Side-chain replacements in a minibinder against LpxI

A tyrosine stood out on the target's surface, set in a helical patch of leucines and a proline, with arginines along the border. The target was the UDP-2,3-diacylglucosamine diphosphatase LpxI from Pseudomonadota, and the binder was a helical minibinder of 67 residues. All structures and binding effects here were computed rather than measured, and may be mistaken.

Target sequence: MGAEGSSGPVAILAGSGEFPLLLADRLAAAGRETRILAFRGFASRAVRARADASVGLLDAKGTLSWLERCGPDCVTLAGGLRRPDPGALLDAYSALRSRAELRAILARGDDNLLRAAIGLLEERGFRLVGLTDLAPELLAPAGALGTRVPDEASLGSVRIGMELLRKLSSFDVGQAAVLAGDRVLAIEGPEGTDRMLARARALRRRGFLRRPERGGVLVKAPKEGQDLRVDLPAIGPRTMVNAARAGLSGVAVASGLSVVLDRAETVRMADRLGLFLFGAAGRGT

Starting binder: MSEEAQILLSQLKDALDDALDGDYDEDDREVEAIVEVILMLNESDGDEAGYRQIRRMRRRFRRAKAR

Structure prediction before any mutation:
């Protein structure tokens, strides 16, 4: 039996990216036992090396069986399920040679799949928790996180970008956009934030912005009505590097609703690159 | 080539474009993994033209990264 009100590990259902391990490390540092289930085709090799089991994304029986054996206090989803990890995809297809498995991985998670998975977990009595309950210290606070503060033009761009993302919530698009002034330069699609920033860099490099100056903002926020226990937008030190390469003045995220990977390093990188990093007022945008 | 291969091919094309522009800064092993999956699919499907296309794209990517 665990501590008061907590009687089992945190079960982490792990998708792509570095966040599943970051979360596991943070929980372990806080004295919480963790168990990791890796989704094939999504969880990286590093995640899989630490995982207690692996299952296919659509293998509900395997997932539930593992969770029953695990006996967790709570369950959390960590990492991306929209875009497969290339190494994980290769490993899964090489091992299984299954076109059905490959097709399932390439179909990527969507809102219907995530809602069904959440419902199934809760129907079976598992307590699904999000980061606001589990590790709120990983979420962006309000205000400027580094030494630079956005100017009025940048705040205007942030406001427009947040409204754009809110209005786009009914469409299957990403969680980020790039703006310069009131001009939208890029909207995140399935390619992810880093590739969107590369497109914005290409526009600037190719002279489509006739008055080139360091300017513009990356905005990132979850979709309106999104279940905040899953797929929160994330930024990290690499986001800062890519924003600087795109010529932006800074990055804004929805405060309390966005993950800051390695906050100390992310802020240090923002400061070194001369960027603001700003937590914009929350979901009521 | 198959629908699965075409999805992955678009990612490979993006990576190659980024590399040719000097903008590719991800781990090269990710591109190699995508290439391997497409090669396996094309081999399984007997798509020799597709297989050769992917090998040419891998060479172009590697050359662009070496610049």
């Amino acid at each position: 039996m665990g501590a008061e009100g907590s009687s089992g590990p945190v079960a982490i259902l792990a998708g792509s990216g570095e966040f599943p391990l970051l979360l596991a490390d943070r929980l372990a540092a806080a004295g919480r036992e963790t168990r990791i289930l890796a989704f094939r085709g999504f969880a990286s090799r590093a995640v899989r090396a630490r995982a207690d089991a692996s299952v296919g994304l659509l293998d509900a029986k395997g997932t539930l069986s593992w969770l029953e054996r695990c006996g967790p206090d709570c369950v959390t989803l960590a990492g991306g399920l929209r875009r497969p990890d290339p190494g994980a995809l290769l490993d899964a297809y090489s091992a299984l040679r299954s076109r059905a498995e490959l097709r399932a991985i390439l179909a990527r998670g969507d809102d219907n799949l995530l809602r069904a998975a959440i419902g199934l977990l809760e129907e079976r009595g598992f307590r699904l928790v999000g980061l606001t309950d589990l590790a709120p210290e990983l979420l962006a606070p309000a205000g400027a996180l580094g030494t630079r503060v956005p100017d009025e033009a940048s705040l205007g761009s942030v406001r427009i970008g947040m409204e754009l993302l809110r209005k786009l919530s009914s469409f299957d698009v990403g969680q980020a956009a790039v703006l310069a002034g009131d001009r939208v330069l890029a909207i995140e699609g399935p390619e992810g934030t880093d590739r969107m920033l590369a497109r914005a860099r290409a526009l600037r490099r190719r002279g489509f912005l006739r008055r080139p100056e360091r300017g513009g903002v990356l905005v990132k926020a979850p979709k309106e009505g999104q279940d905040l226990r899953v797929d929160l937008p994330a930024i990290g030190p690499r986001t800062m590097v890519n924003a600087a390469r795109a010529g932006l003045s800074g990055v804004a995220v929805a405060s309390g609703l966005s993950v800051v990977l390695d906050r100390a390093e992310t802020v240090r990188m923002a400061d070194r690159l001369g960027l603001f990093l700003f937590g914009a007022a929350g979901r009521g945008t | 080539m198959s629908e699965e291969a075409q999805i992955l091919l678009s990612q490979l094309k993006d990576a190659l474009d980024d590399a040719l522009d000097g903008d590719y800064d991800e781990d090269d092993r990710e591109v190699e993994a995508i290439v391997e999956v497409i090669l396996m699919l094309n081999e399984s499907d007997g798509d020799e033209a597709g297989y050769r296309q992917i090998r040419r794209m891998r060479r172009r990517f590697r050359r662009a990264k070496a610049r």

Each variant was built on the best design so far, called the reference, and compared with it. The starting binder was the first reference.

The replacement p.Glu30Tyr removed a glutamate in the binder's second helix that lay against target Pro86, near the like charge of target Asp85. The variant was predicted to bind far more loosely than the reference and was dropped. It could not be placed reliably on the target, so no contacts explained why removing an apparent repulsion cost so much.

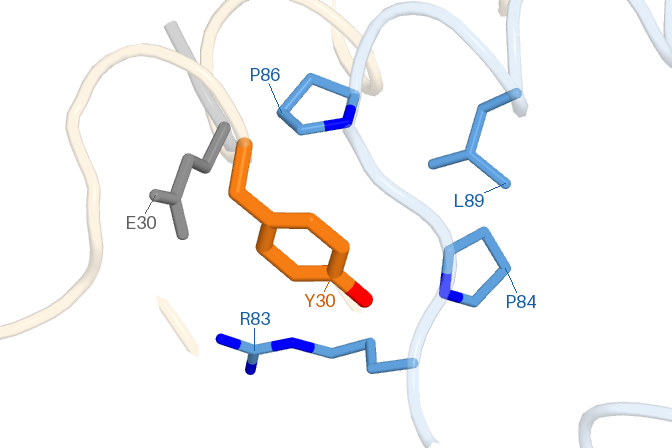
The p.Glu30Tyr site, with the old side chain in gray, the new one in orange, and target Arg83, Pro84, Pro86 and Leu89 in blue. These views use one predicted model apiece and draw its polar contacts as dashes; the text counts only contacts that most of the models share.

In p.Asp45Asn, an amide replaced the second-helix carboxylate that formed a salt bridge with target Arg99. Relative to the reference, this made a poorer predicted binder, which was set aside. Its bound position was uncertain. Since asparagine is about the size of aspartate, the lost charge was the likely cause.

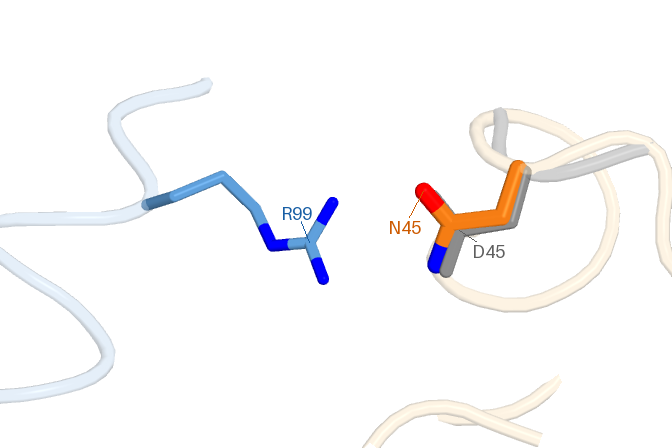
The p.Asp45Asn variant laid onto the reference pose, beside target Arg99.

Next, p.Leu41Ile moved the branch point of a second-helix leucine that rested on target Tyr93, Arg99 and Leu102. In short, much worse binding was expected, and leucine stayed. No dependable complex emerged. Isoleucine branches closer to the backbone and favors helices less, which this particular reference may have been unable to absorb.

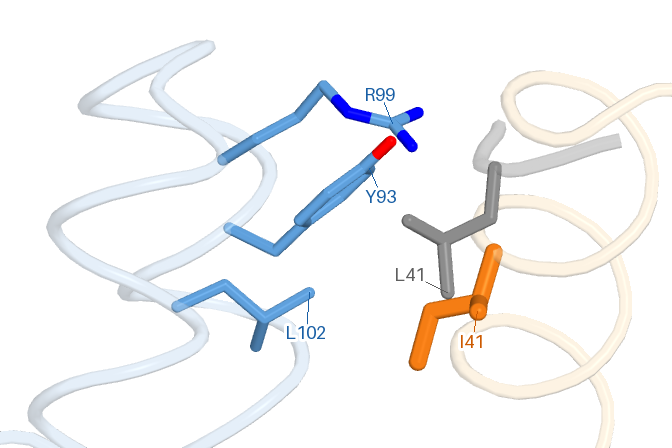
The p.Leu41Ile site with target Tyr93, Arg99 and Leu102.

The replacement p.Val37Leu lengthened a second-helix side chain that touched target Leu89 and Leu90. This variant was predicted to associate far less readily than the reference and was not kept. Its placement was unresolved, leaving no contacts to explain why a modestly larger hydrophobic residue fared poorly in this background.

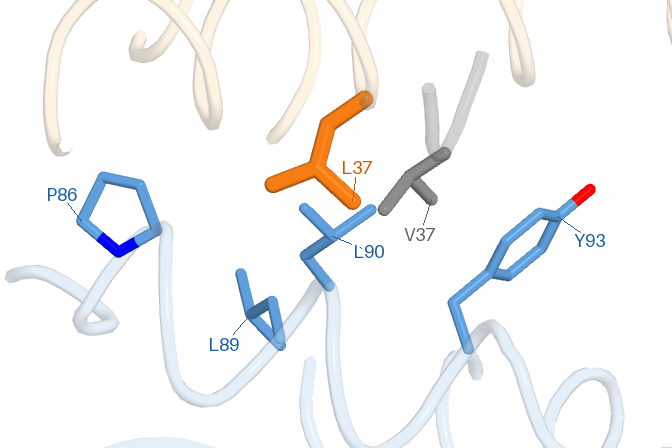
The p.Val37Leu site with target Pro86, Leu89, Leu90 and Tyr93.

At the same position, p.Val37Trp put an indole where valine had met target Leu89 and Leu90. The computed effect on affinity was strongly detrimental, and the reference stood. The model offered no trustworthy arrangement, though the rigid double ring was plausibly too bulky for the space between the binder and target helices.

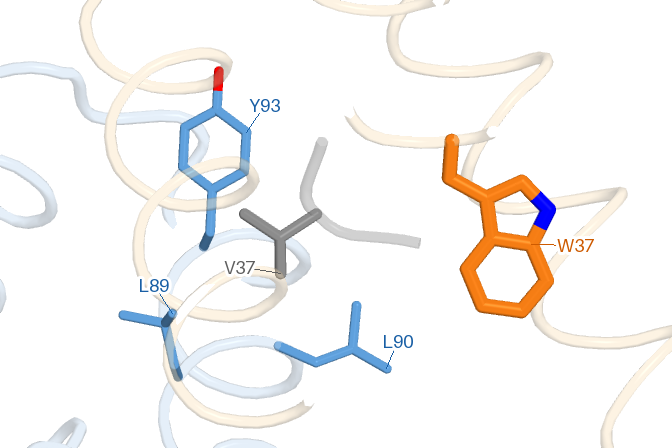
The p.Val37Trp variant laid onto the reference pose, with target Leu89, Leu90 and Tyr93.

With p.Ser44Asp, a negative charge replaced a second-helix serine that only grazed target Arg99. Once it was introduced, the binder became tighter in the prediction, and this variant became the reference. Binder Asp44 made a hydrogen bond to target Tyr93 and a salt bridge with target Arg97. Elsewhere, binder Val37 reached target Tyr93, while binder Glu4 lost its salt bridge with target Arg99. The carboxylate probably helped by engaging polar groups that serine had left unused.

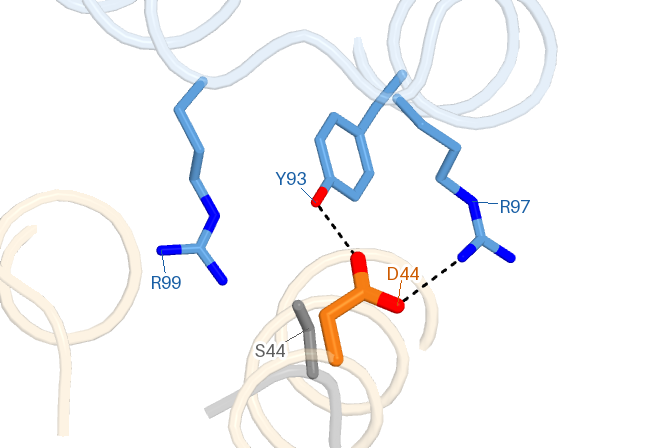
The p.Ser44Asp site with target Tyr93, Arg97 and Arg99.

On the Asp44 background, p.Leu41Tyr placed a phenol where the binder's leucine had contacted target Tyr93, Arg99 and Leu102. Binding was predicted to be far looser than for the reference, so leucine was retained. No credible bound model resulted. The longer ring with its polar tip may have fitted badly among those target side chains.

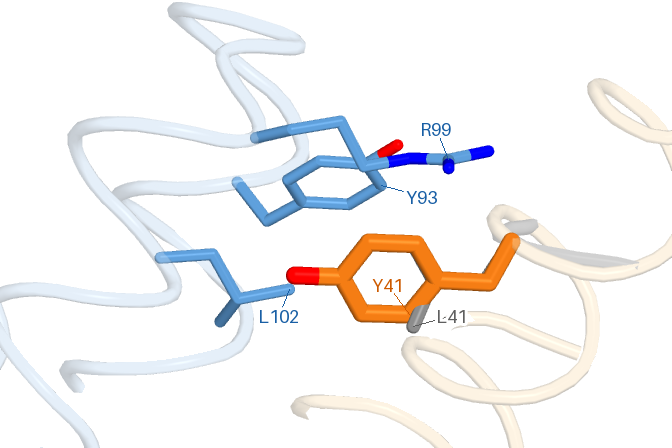
The p.Leu41Tyr variant laid onto the reference pose, with target Tyr93, Arg99 and Leu102.

The replacement p.Ile34Tyr enlarged a second-helix residue that, in the reference, made only glancing contact with target Pro86. It produced a better predicted binder and was carried forward with Asp44. Binder Tyr34 lay against Pro86, and the favorable pairing of aromatic rings with proline offered a likely reason.

Distant contacts changed too and may have contributed. Binder Asp14 and Tyr24 met target Arg195 and Val241, respectively, and binder Asp21 paired with target Arg201. Salt bridges from binder Asp23 and Asp25 to target Arg205 and Arg245 disappeared, as did a like-charge approach of binder Glu26 to target Asp194.

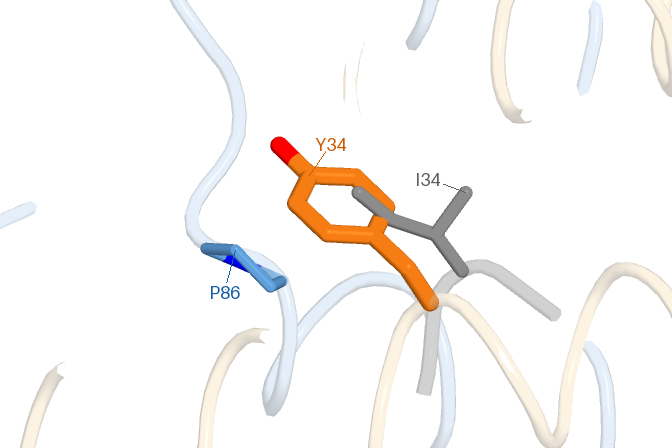
The p.Ile34Tyr site with target Pro86.

With Tyr34 and Asp44 in place, p.Val37Leu was tried again, on a valine that now touched only target Leu90. The variant was predicted to associate more readily than the reference and took its place. Binder Leu37 spanned target Leu89, Leu90 and Tyr93, probably burying more hydrophobic surface. Binder Ala33 lost touch with target Leu90, and binder Glu30 again approached target Asp85. The reversal suggested that the intervening replacements had seated the helix in a way that accommodated leucine, though neither could be credited alone.

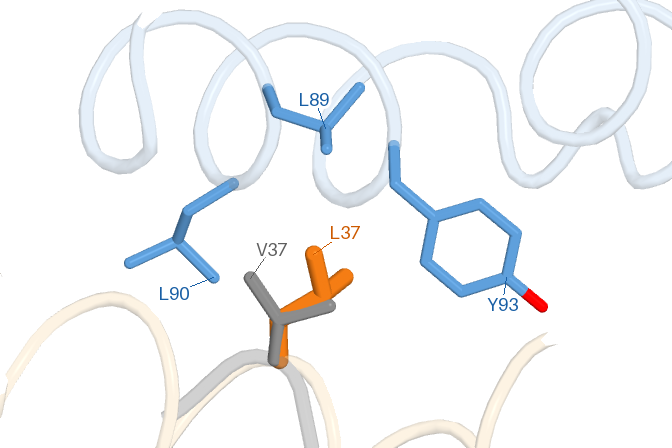
The p.Val37Leu site with target Leu89, Leu90 and Tyr93.

In p.Tyr34Ala, the binder ring lying on target Pro86 was cut back to a methyl group. The prediction, in brief, was much worse binding, and Tyr34 stayed. The variant had no well-defined bound position. Alanine was presumably too short to cover the proline, consistent with tyrosine having outranked isoleucine.

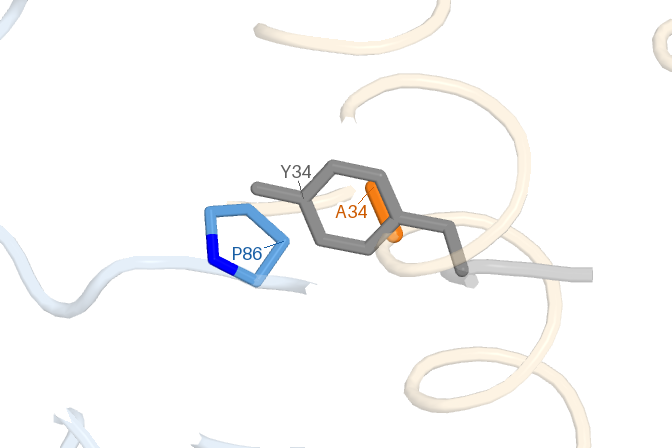
The p.Tyr34Ala site with target Pro86.

The replacement p.Leu41Ile was then repeated on the reference carrying Tyr34, Leu37 and Asp44. Here binder Leu41 contacted target Tyr93, Arg99 and Leu102, with a backbone hydrogen bond to Arg99. Essentially no effect on affinity was expected, and the reference was unchanged. Ile41 kept the Tyr93 and Leu102 contacts but left Arg99, which gained a hydrogen bond from binder Ser2. Better support elsewhere may have let this interface tolerate a shape that the starting binder could not.

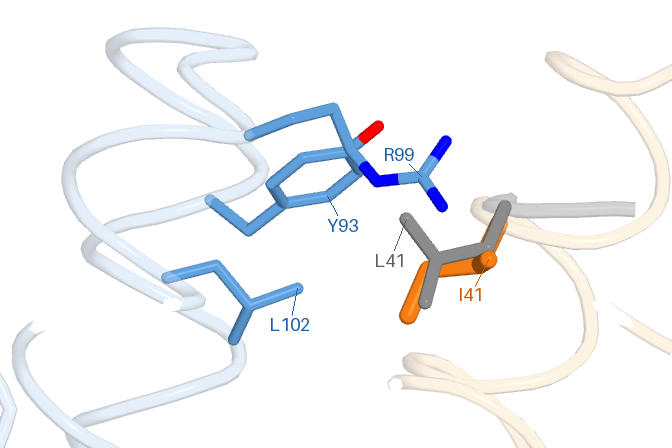
The p.Leu41Ile site among target Tyr93, Arg99 and Leu102.

With p.Glu36Gln, a second-helix glutamate lying against target Leu90 lost its charge. Once the amide was in, the modelled binder became much weaker, and the variant was discarded. Gln36 still touched Leu90, but the binder shifted. Its Leu8 moved onto target Arg99, Leu102 and Arg103, while its Glu4 lost the salt bridge it had regained with Arg99, along with contacts to target Leu102 and Leu106. The local contact did not explain this; the charge may have helped orient the binder on an arginine-rich surface.

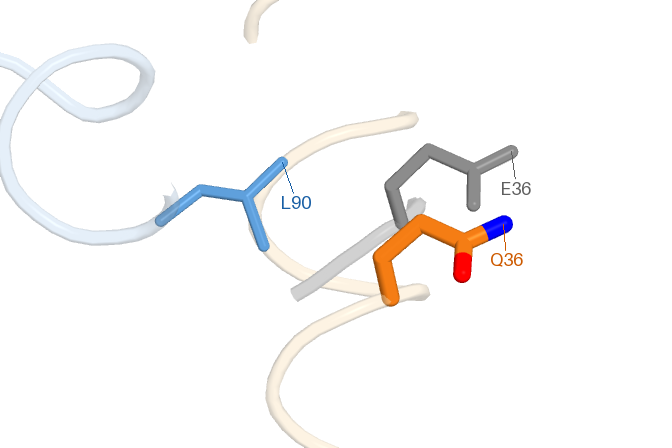
The p.Glu36Gln site with target Leu90.

In the binder's first helix, p.Asp18Ser removed a carboxylate paired with target Arg195. Predicted binding was on par with the reference, which was retained. Ser18 still touched Arg195 without the salt bridge, and binder Glu4 settled against target Arg103. The pairing was perhaps dispensable because binder Asp14 also engaged Arg195 in the reference.

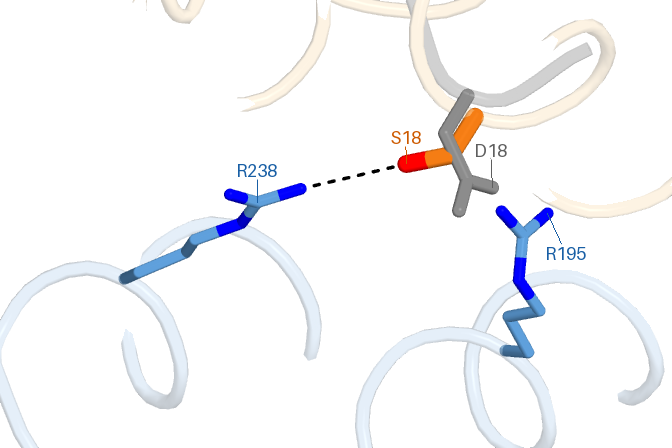
The p.Asp18Ser site with target Arg195 and Arg238.

The replacement p.Glu30Val put a small branched hydrophobe in place of the binder glutamate beside target Asp85 and Pro86. Relative to the reference, it made a far poorer predicted binder and was rejected. No reliable complex was available to show why. Since tyrosine had also fared badly, glutamate may have contributed through overall charge or helix stability.

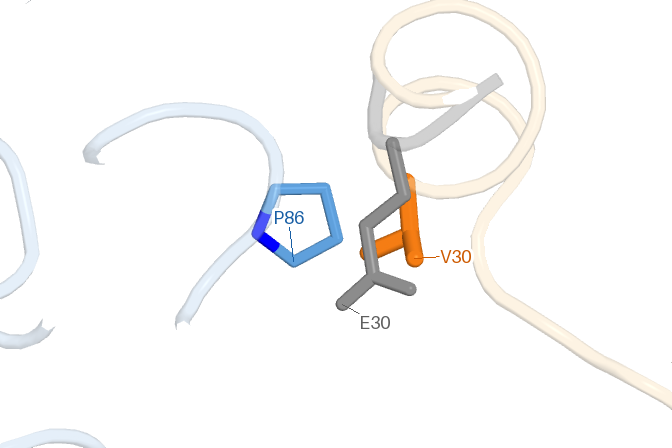
The p.Glu30Val site with target Pro86.

The best design overall was p.Ile34Tyr/p.Val37Leu/p.Ser44Asp. It was predicted to bind far better than the starting binder, and its interface was modelled with confidence.

Final binder: MSEEAQILLSQLKDALDDALDGDYDEDDREVEAYVELILMLNEDDGDEAGYRQIRRMRRRFRRAKAR

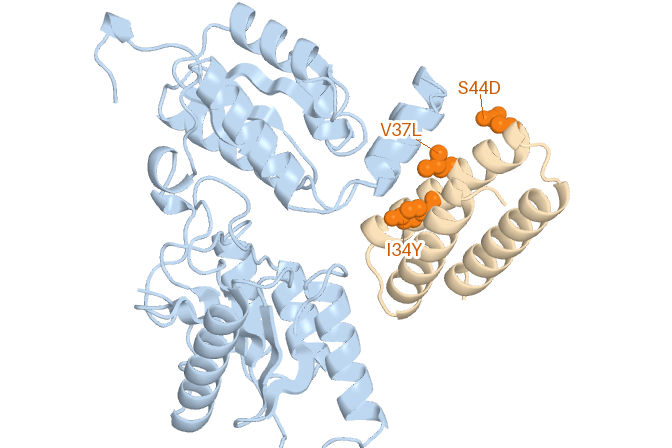
The whole final complex, with the target in pale blue, the binder in pale orange and the side chains that differ from the start as orange spheres.

Taken together, the predictions favored a second helix that covered the target's hydrophobic patch: an aromatic ring at binder position 34 over target Pro86, leucine at 37 across target Leu89, Leu90 and Tyr93, and leucine at 41 against target Tyr93 and Leu102. These preferences depended on context. Leucine at 37 helped only after Tyr34 and Asp44 were present, and isoleucine at 41 was tolerated only in the improved binder.

Around that patch, the predictions favored acidic side chains, with binder Asp44 facing target Tyr93 and Arg97, and binder Asp45 facing target Arg99. They also favored keeping binder Glu30 and Glu36, although neither made a salt bridge, whereas the charge of binder Asp18 was optional. They argued against tryptophan at 37, tyrosine at 41, alanine at 34, and the uncharged replacements tried at 30, 36 and 45.